The target is a CSD domain-containing protein from Nocardia.

Target sequence: MKTGIVAWYDVKLGYGFIARGAGEKDLFVHFSGLADRDARIPVAGDAVVFDIEVGLRGPKAVNARILAGPGGEPQPAAVPERR

Starting nanobody, numbered sequentially along the chain: QVQLQESGGGLVQAGGSLRLSCAASGTTVSSNIFGWYRQAPGKERELVAGIVRGDVRFYADSVKGRFTISRDNAKNTVYLQMNSLKPEDTAVYYCAVFVRDPNNPNRLIRYWGQGTQVTVSS

A model of the two together, with the target as the first chain:
Amino acid sequence: MKTGIVAWYDVKLGYGFIARGAGEKDLFVHFSGLADRDARIPVAGDAVVFDIEVGLRGPKAVNARILAGPGGEPQPAAVPERR
Amino acid sequence: QVQLQESGGGLVQAGGSLRLSCAASGTTVSSNIFGWYRQAPGKERELVAGIVRGDVRFYADSVKGRFTISRDNAKNTVYLQMNSLKPEDTAVYYCAVFVRDPNNPNRLIRYWGQGTQVTVSS
């Protein structure tokens, strides 16, 4: 299980990338790789935990969960709060 | 120009401690997301600790309870206190900052330091 920072995520496209170290590509994450699809959609700066699976197009994040947002808010337990 | 300079690495025996420093220029530590990454030979670079706005901290499971990330806004510096070090902590440690892209506000630009070697002997 790995931890990372979301570099960007596009809601319209349904995917984004998790930042990796220098000299390596960012790690792809598709909407289907999110562990709790009822949780809020990732945004740039979210801290996430995930596993890596090697698919036909290379490595991707799977079972991804949000740990904290860029403003420090913890992940809601079951349902994102709208305000 | 954003620049990060790590220091504090070295050789230490298992069970020992080190404190890494990341001095930042061209950006402020209080307003951006900082992370410490590490890369062992033959392995992918992995995030071990991060600090976000409001001093919320997060850690990889492998270092929880042993590593502490912090920052000193007056010195514009981020720290990683590493206690109870193990041989598997041996790696090059990199500081990273994530800054909002002014031309694409839904994306972050990240900047890396050059790294500092930490070697833990058994």
């Amino acid at each position: 299980m790995k931890t990372g920072i979301v570099a960007w995520y596009d809601v319209k496209l349904g995917y984004g990338f998790i930042a990796r170290g220098a000299g390596e590509k960012d790690l792809f994450v598709h909407f289907s790789g999110l562990a709790d699809r009822d949780a809020r959609i990732p945004v740039a700066g979210d801290a996430v935990v995930f596993d890596i699976e090697v698919g036909l197009r290379g490595p991707k994040a799977v079972n991804a969960r949000i740990l904290a947002g860029p403003g420090g808010e913890p992940q809601p337990a079951a349902v994102p709060e709208r305000r | 120009q954003v620049q990060l300079q790590e220091s504090g690495g070295g050789l230490v025996q298992a069970g020992g401690s080190l404190r890494l420093s990341c001095a930042a220029s061209g950006t402020t530590v209080s307003s951006n997301i900082f992370g410490w990454y590490r890369q062992a030979p033959g392995k992918e670079r992995e995030l071990v600790a991060g600090i976000v706005r409001g001093d919320v901290r997060f850690y990889a499971d492998s270092v929880k309870g042993r590593f502490t990330i912090s920052r000193d806004n007056a010195k514009n510096t981020v720290y990683l206190q590493m206690n109870s070090l193990k041989p598997e902590d041996t790696a090059v440690y990199y500081c990273a900052v994530f800054v909002r892209d002014p031309n694409n506000p839904n994306r972050l630009i990240r900047y890396w330091g050059q790294g500092t070697q930490v070697t833990v002997s058994s």

All structures and binding effects described here are computed, and however plausible, none has been measured.

## Mutant 1: F98K/R110N

Both positions lie in the binder's CDR3. F98 rests against target I5, while R110 touches target A19 and forms a salt bridge with target D26. The double mutant is expected to be a much weaker binder, and the starting design remains the running best.

No reliable binding mode emerges. Lysine would put a charge beside a hydrophobic side chain, and asparagine is too short and lacks the charge to replace the salt bridge. Either could be responsible.

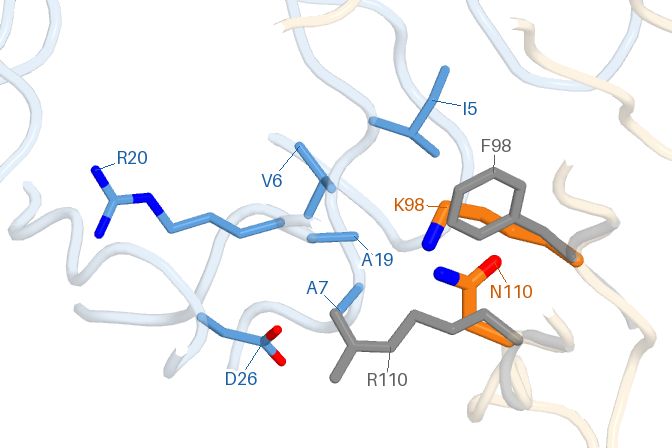
F98K/R110N overlaid on the earlier pose near target I5, A19 and D26, with old side chains gray, new ones orange and target residues blue. Only one of the repeated predictions is pictured each time, with dashes for its possible hydrogen bonds; the text goes by what most predictions agree on, which may be fewer bonds.

## Mutant 2: L108E

In CDR3, L108 lies against target A44 and makes a backbone-to-backbone hydrogen bond with target A7. Predicted binding is far weaker with glutamate, which is not kept.

The mutant cannot be placed on the target with confidence. Glutamate has the same backbone groups as leucine, so the likely problem is a carboxylate partly shielded from water among nonpolar residues.

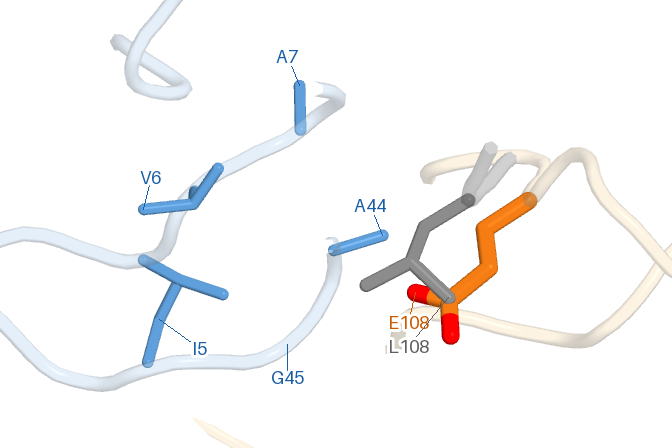
L108E overlaid on the earlier pose, with target I5, A7 and A44.

## Mutant 3: L108V

The same leucine, next to target A7 and A44, now becomes a smaller hydrophobic residue. This mutant scores far below the running best, so leucine stays.

Again the pose is uncertain. Being nonpolar is apparently not enough: valine is shorter and branches closer to the backbone, and may fail to fill the space that leucine occupies.

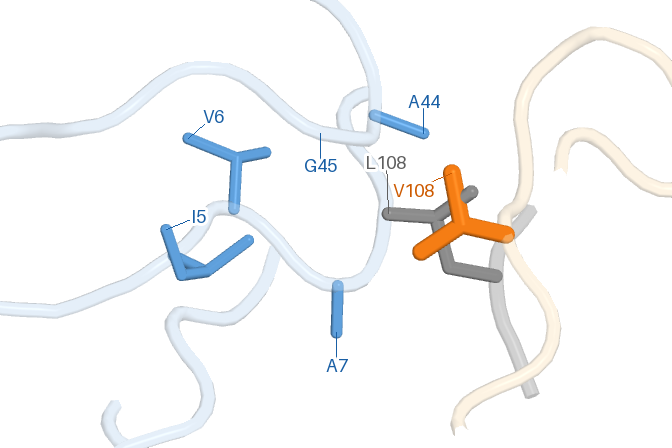
L108V beside target I5, A7 and A44.

## Mutant 4: F98Y

This mutation adds a hydroxyl to the CDR3 ring that contacts target I5. It is predicted to be strongly deleterious and is dropped.

There is no dependable complex to inspect. The hydroxyl may lack room or a hydrogen-bond partner. Both tyrosine and the earlier lysine bring a polar group to what seems to be a nonpolar site.

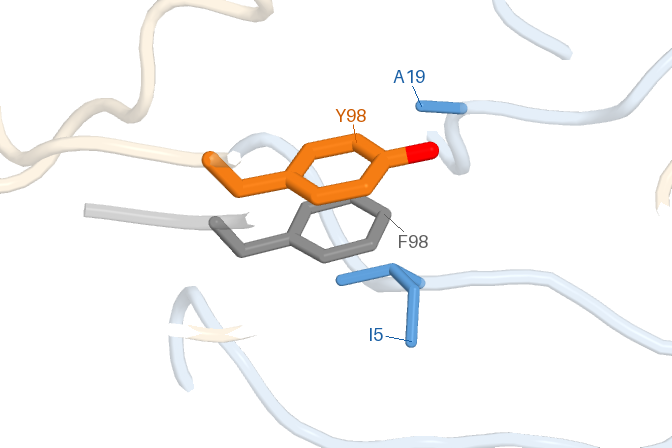
F98Y with target I5 and A19.

## Mutant 5: G54R

G54, in CDR2, has no persistent contact with the target. With arginine here, the nanobody is expected to be a much stronger binder, and this mutant becomes the running best.

R54 itself only grazes target G71. In the binder's framework, E46 gains a salt bridge with target K2, E44 exchanges its salt bridge with target R20 for a packing contact, and L47 loses target I5. So light a touch from the arginine does not explain so large an effect, though the scattered changes suggest that the whole binder settles differently.

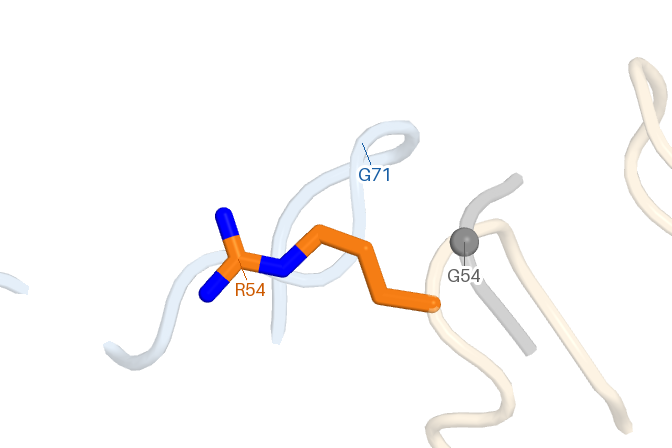
G54R next to target G71.

## Mutant 6: N106P

N106 in CDR3 makes only faint contact with target A7, W8 and A44. Proline is predicted to weaken binding greatly, leaving the running best unchanged.

The mutant has no well-defined pose, and little direct contact was there to lose. Proline restricts the backbone, which may be awkward for the loop as it is arranged in this design.

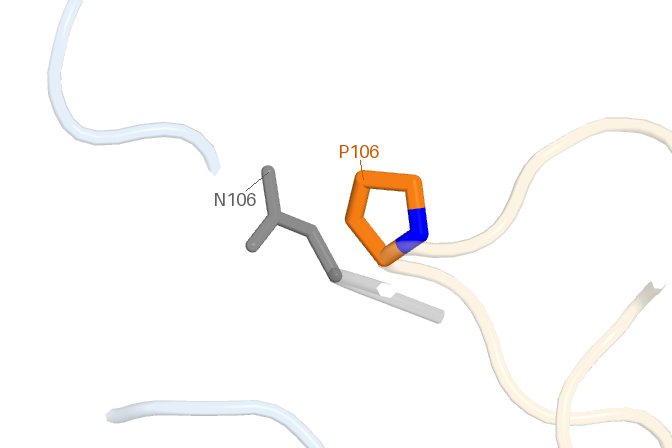
Close-up of N106P, with no target residue near enough to be drawn.

## Mutant 7: R100Y

The CDR3 residue R100 hydrogen-bonds to the backbone of target A44. The tyrosine mutant scores well below the running best and is set aside.

Y100 keeps that hydrogen bond and also packs against A44. Elsewhere, binder Y37, R45 and L47 gain contacts with target G21, A22 and I5, respectively. However, binder E44 loses target R20, binder R53 loses target G71, and the salt bridge from binder E46 to target K2 breaks. In this background, the local gain seems to come at the expense of the wider fit.

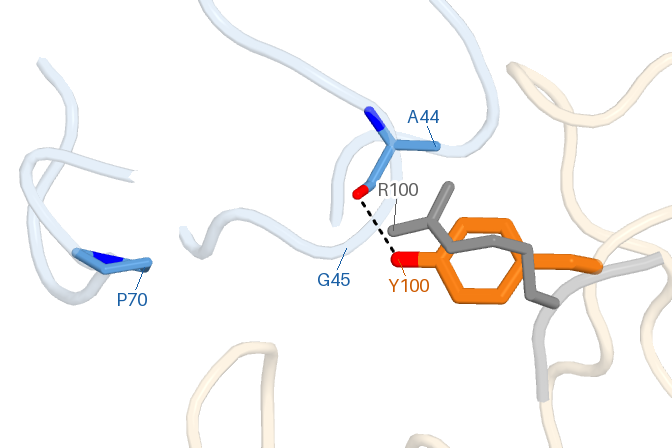
R100Y with target A44, G45 and P70.

## Mutant 8: I33T

I33, in CDR1, touches target I5, G45 and P70. Predicted binding is much weaker with threonine, and the running best stands.

T33 retains I5 and hydrogen-bonds to the G45 backbone, but no longer reaches P70. Binder R53 and V56 pick up target P70 and A68, while the same three contacts lost in mutant 7 disappear. The new hydrogen bond probably does not make up for the reduced nonpolar bulk in these surroundings.

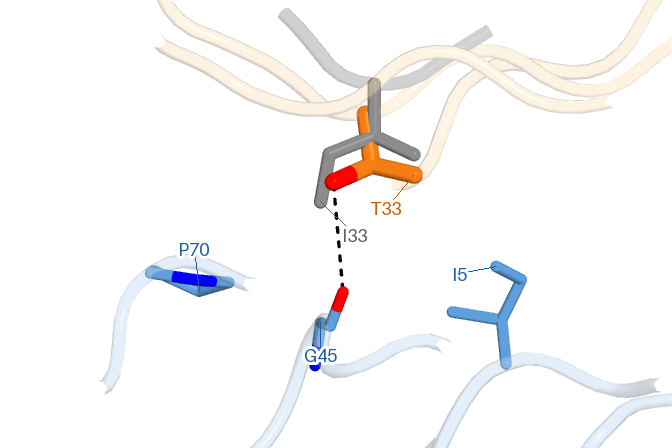
I33T among target I5, G45 and P70.

## Mutant 9: R53Y/L108A

In the running best, R53 of CDR2 lies against target G71, and L108 of CDR3 against target A44. Together the mutations are predicted to be highly deleterious, and neither is retained.

No trustworthy pose is found. Shortening L108 is a reasonable suspect given the valine result, but the effect of R53Y cannot be separated from it.

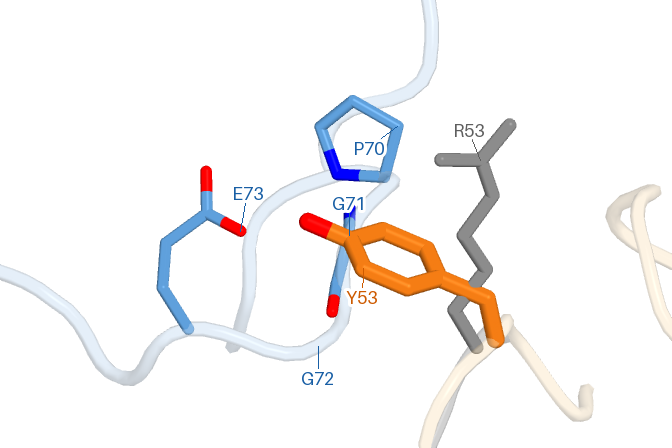
The R53Y mutation overlaid on the earlier pose, with target P70, G71, G72 and E73.

## Mutant 10: I33T/V52M

The loss of isoleucine at position 33, which contacts target I5, G45 and P70, is now paired with a change in CDR2, where V52 just brushes target G69, P70 and G72. The pair is predicted to strengthen binding and becomes the running best.

T33 touches only I5, while M52 packs against target A47, P70 and G72. Binder R54 gains a salt bridge with target E73, binder F58 reaches target L67, and binder D61 forms a backbone hydrogen bond with target M1. Since this mutant differs from mutant 8 only by V52M, methionine accounts for the turnaround. Its long, flexible side chain plausibly supplies the packing on P70 that threonine gives up. Whether T33 itself helps is unknown.

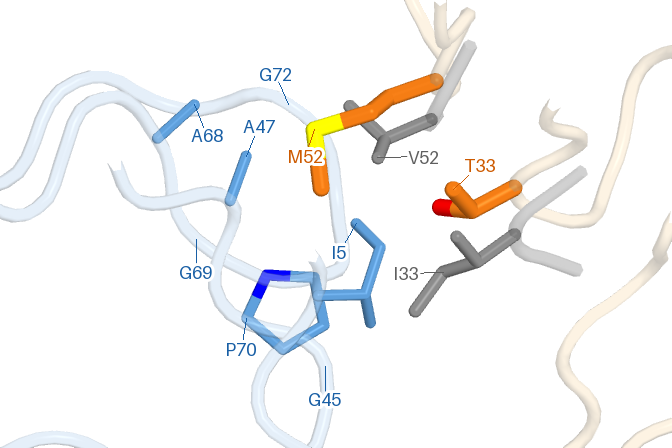
I33T/V52M with target I5, G45, A47, P70 and G72.

## Mutant 11: V99P/R100Y

These mutations are neighbors in CDR3. V99 has no lasting target contact, and R100 now only skims target A44 and P70. The mutant scores above the running best and replaces it.

P99 also stays clear of the target, and Y100 lightly touches P70. Binder L108 gains packing on target I5 and recovers its backbone bond with target A7, and binder R45 meets target R20. Binder T33, Y37 and R54 lose packing on target I5, R20 and E73, respectively. Proline may shape the loop so that tyrosine fits, but the background has also changed since mutant 7, so neither mutation can take the credit alone.

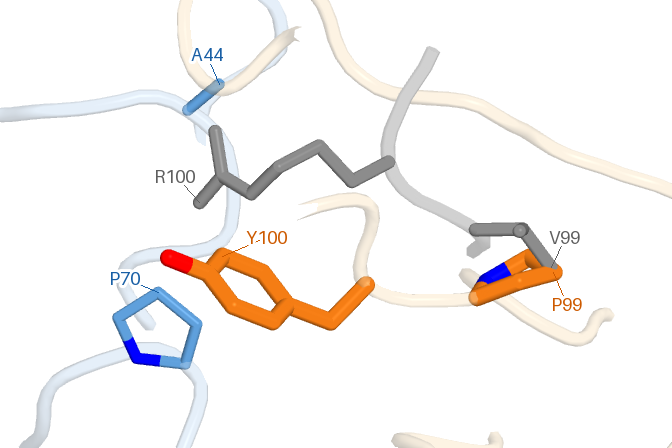
V99P/R100Y near target A44 and P70.

## Mutant 12: N106P

N106 still sits at the fringe of target A7, W8 and A44, now in a CDR3 that contains P99 and Y100. This time proline is predicted to be beneficial, and it joins the running best.

P106 makes the same faint contacts, and the only addition is binder M52 packing on target P70. The contacts do little to explain the reversal from mutant 6. Proline may stiffen a useful conformation that the earlier loop did not favor.

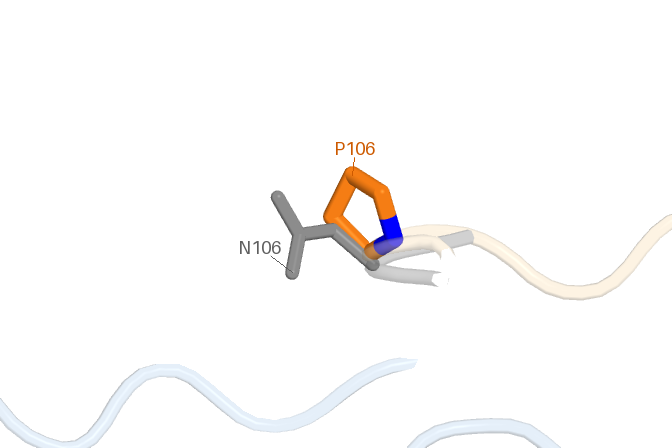
Close-up of N106P, with no target residue within drawing range.

## Mutant 13: F58Y/P105Y

F58 in CDR2 covers target T3, I5, A47 and L67, whereas P105 in CDR3 hardly contacts target A44. The double mutant is expected to be a far weaker binder and is not carried forward.

Its placement on the target is unresolved. One mutation adds a polar group to a well-packed ring and the other removes a loop constraint, so either might be at fault.

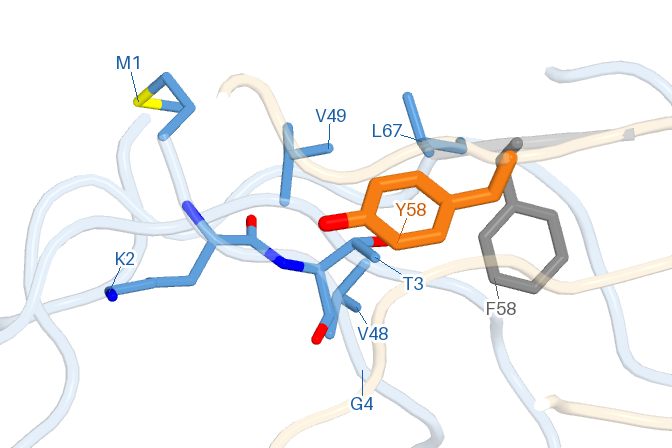
The F58Y mutation overlaid on the earlier pose, with target K2, T3, G4 and L67.

## Mutant 14: V56M/F98Y

V56 in CDR2 rests on target G72, and F98 still contacts target I5. Changing both is predicted to weaken binding sharply, so the running best is retained.

No convincing complex results. F98Y was already unfavorable in the starting design and may be so here, which leaves the effect of V56M open.

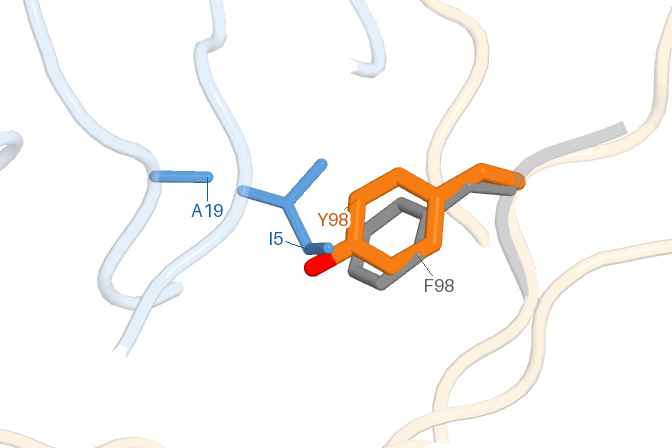
The F98Y mutation overlaid on the earlier pose, beside target I5 and A19.

## Mutant 15: F58Y

Here the ring lying across target T3, I5, A47 and L67 is changed by itself. Predicted binding is much weaker, and phenylalanine stays.

The pose is again unreliable. F58Y alone is therefore enough to account for mutant 13, with no verdict on P105Y. As at position 98, a snug, largely nonpolar site probably cannot accommodate the hydroxyl.

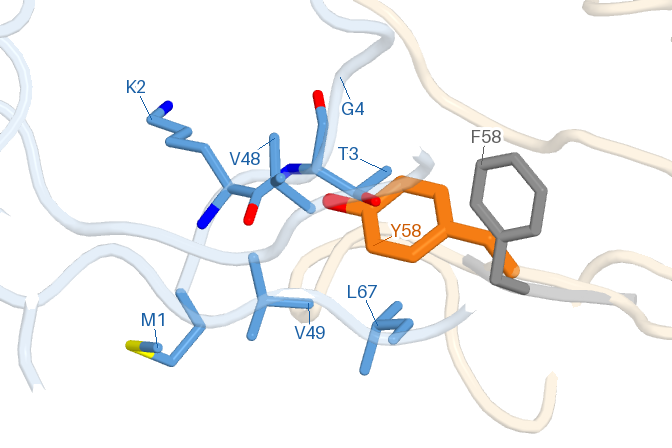
F58Y overlaid on the earlier pose, near target K2, T3, G4 and L67.

## Mutant 16: M52L/R107F

M52 in CDR2 fits against target A47, P70 and G72, while R107 in CDR3 lies along target W8. The mutant scores far below the running best and is discarded.

It yields no credible binding mode. Leucine may lack methionine's reach, and phenylalanine would remove any cation–π attraction to the tryptophan, but the two effects cannot be told apart.

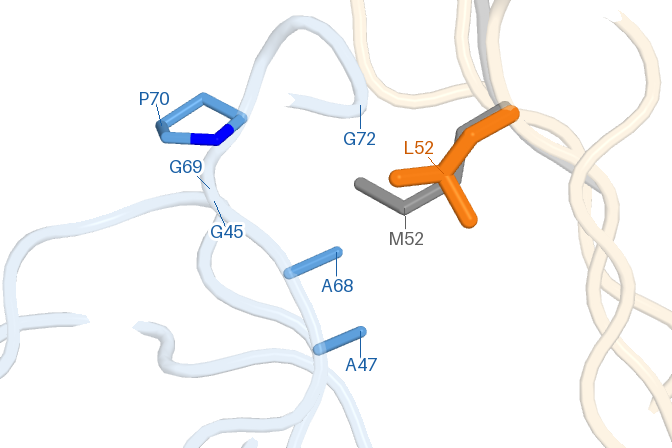
The M52L mutation overlaid on the earlier pose, with target A47, P70 and G72.

## Mutant 17: Y100R

This mutation restores the original arginine in CDR3, where Y100 now packs against target P70 and G71. The reversion is predicted to be strongly deleterious, so tyrosine is kept.

R100 finds no stable target contact. Binder L108 gains target A44, but binder W112 loses its hydrogen bond to the backbone of target G21. In this background the flat ring seems to suit the proline–glycine surface better than arginine does, although the preference ran the other way in mutant 7.

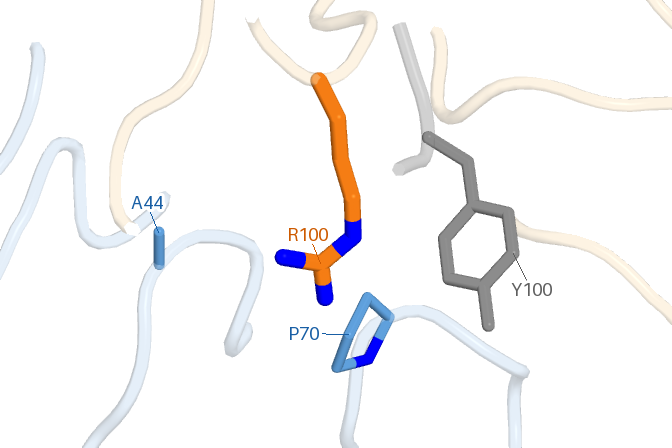
Y100R near target A44 and P70, with the old binder overlaid on the new pose.

## The resulting design

The best design overall is mutant 12, which carries I33T/V52M/G54R/V99P/R100Y/N106P. It is expected to be a much stronger binder than the starting nanobody, and its interface is predicted with confidence.

Final sequence: QVQLQESGGGLVQAGGSLRLSCAASGTTVSSNTFGWYRQAPGKERELVAGIMRRDVRFYADSVKGRFTISRDNAKNTVYLQMNSLKPEDTAVYYCAVFPYDPNNPPRLIRYWGQGTQVTVSS

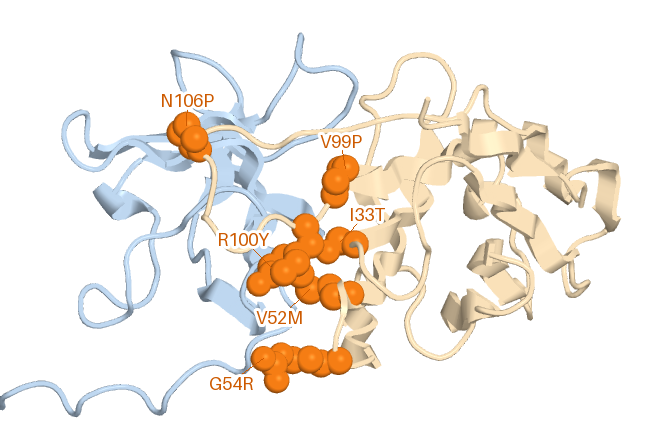
The whole final complex, with the target pale blue, the binder pale orange and side chains that differ from the start as orange spheres.

## What this target wants

The predictions favor close, nonpolar packing on the target's strands. Binder F58 covers target T3, I5, A47 and L67, and binder F98 meets I5, with phenylalanine preferred over tyrosine at both positions. Binder L108 packs on target I5 and A7 and bonds to the A7 backbone. Shorter or charged replacements there are best avoided.

Along the target loop from P70 to G72, the predictions favor a long, flexible methionine at binder position 52, arginine at 54 and, in the final background, tyrosine at 100. Around this core, binder R110 pairs with target D26, E46 with target K2, R107 with target W8, W112 with target G21 and D61 with target M1. These contacts seem worth preserving, although none was tested by a single mutation.

The CDR3 prolines at 99 and 106 make little or no target contact and may act through loop shape. T33, Y100 and P106 each scored poorly when first introduced alone, so the predictions support them only in combination with the other retained mutations.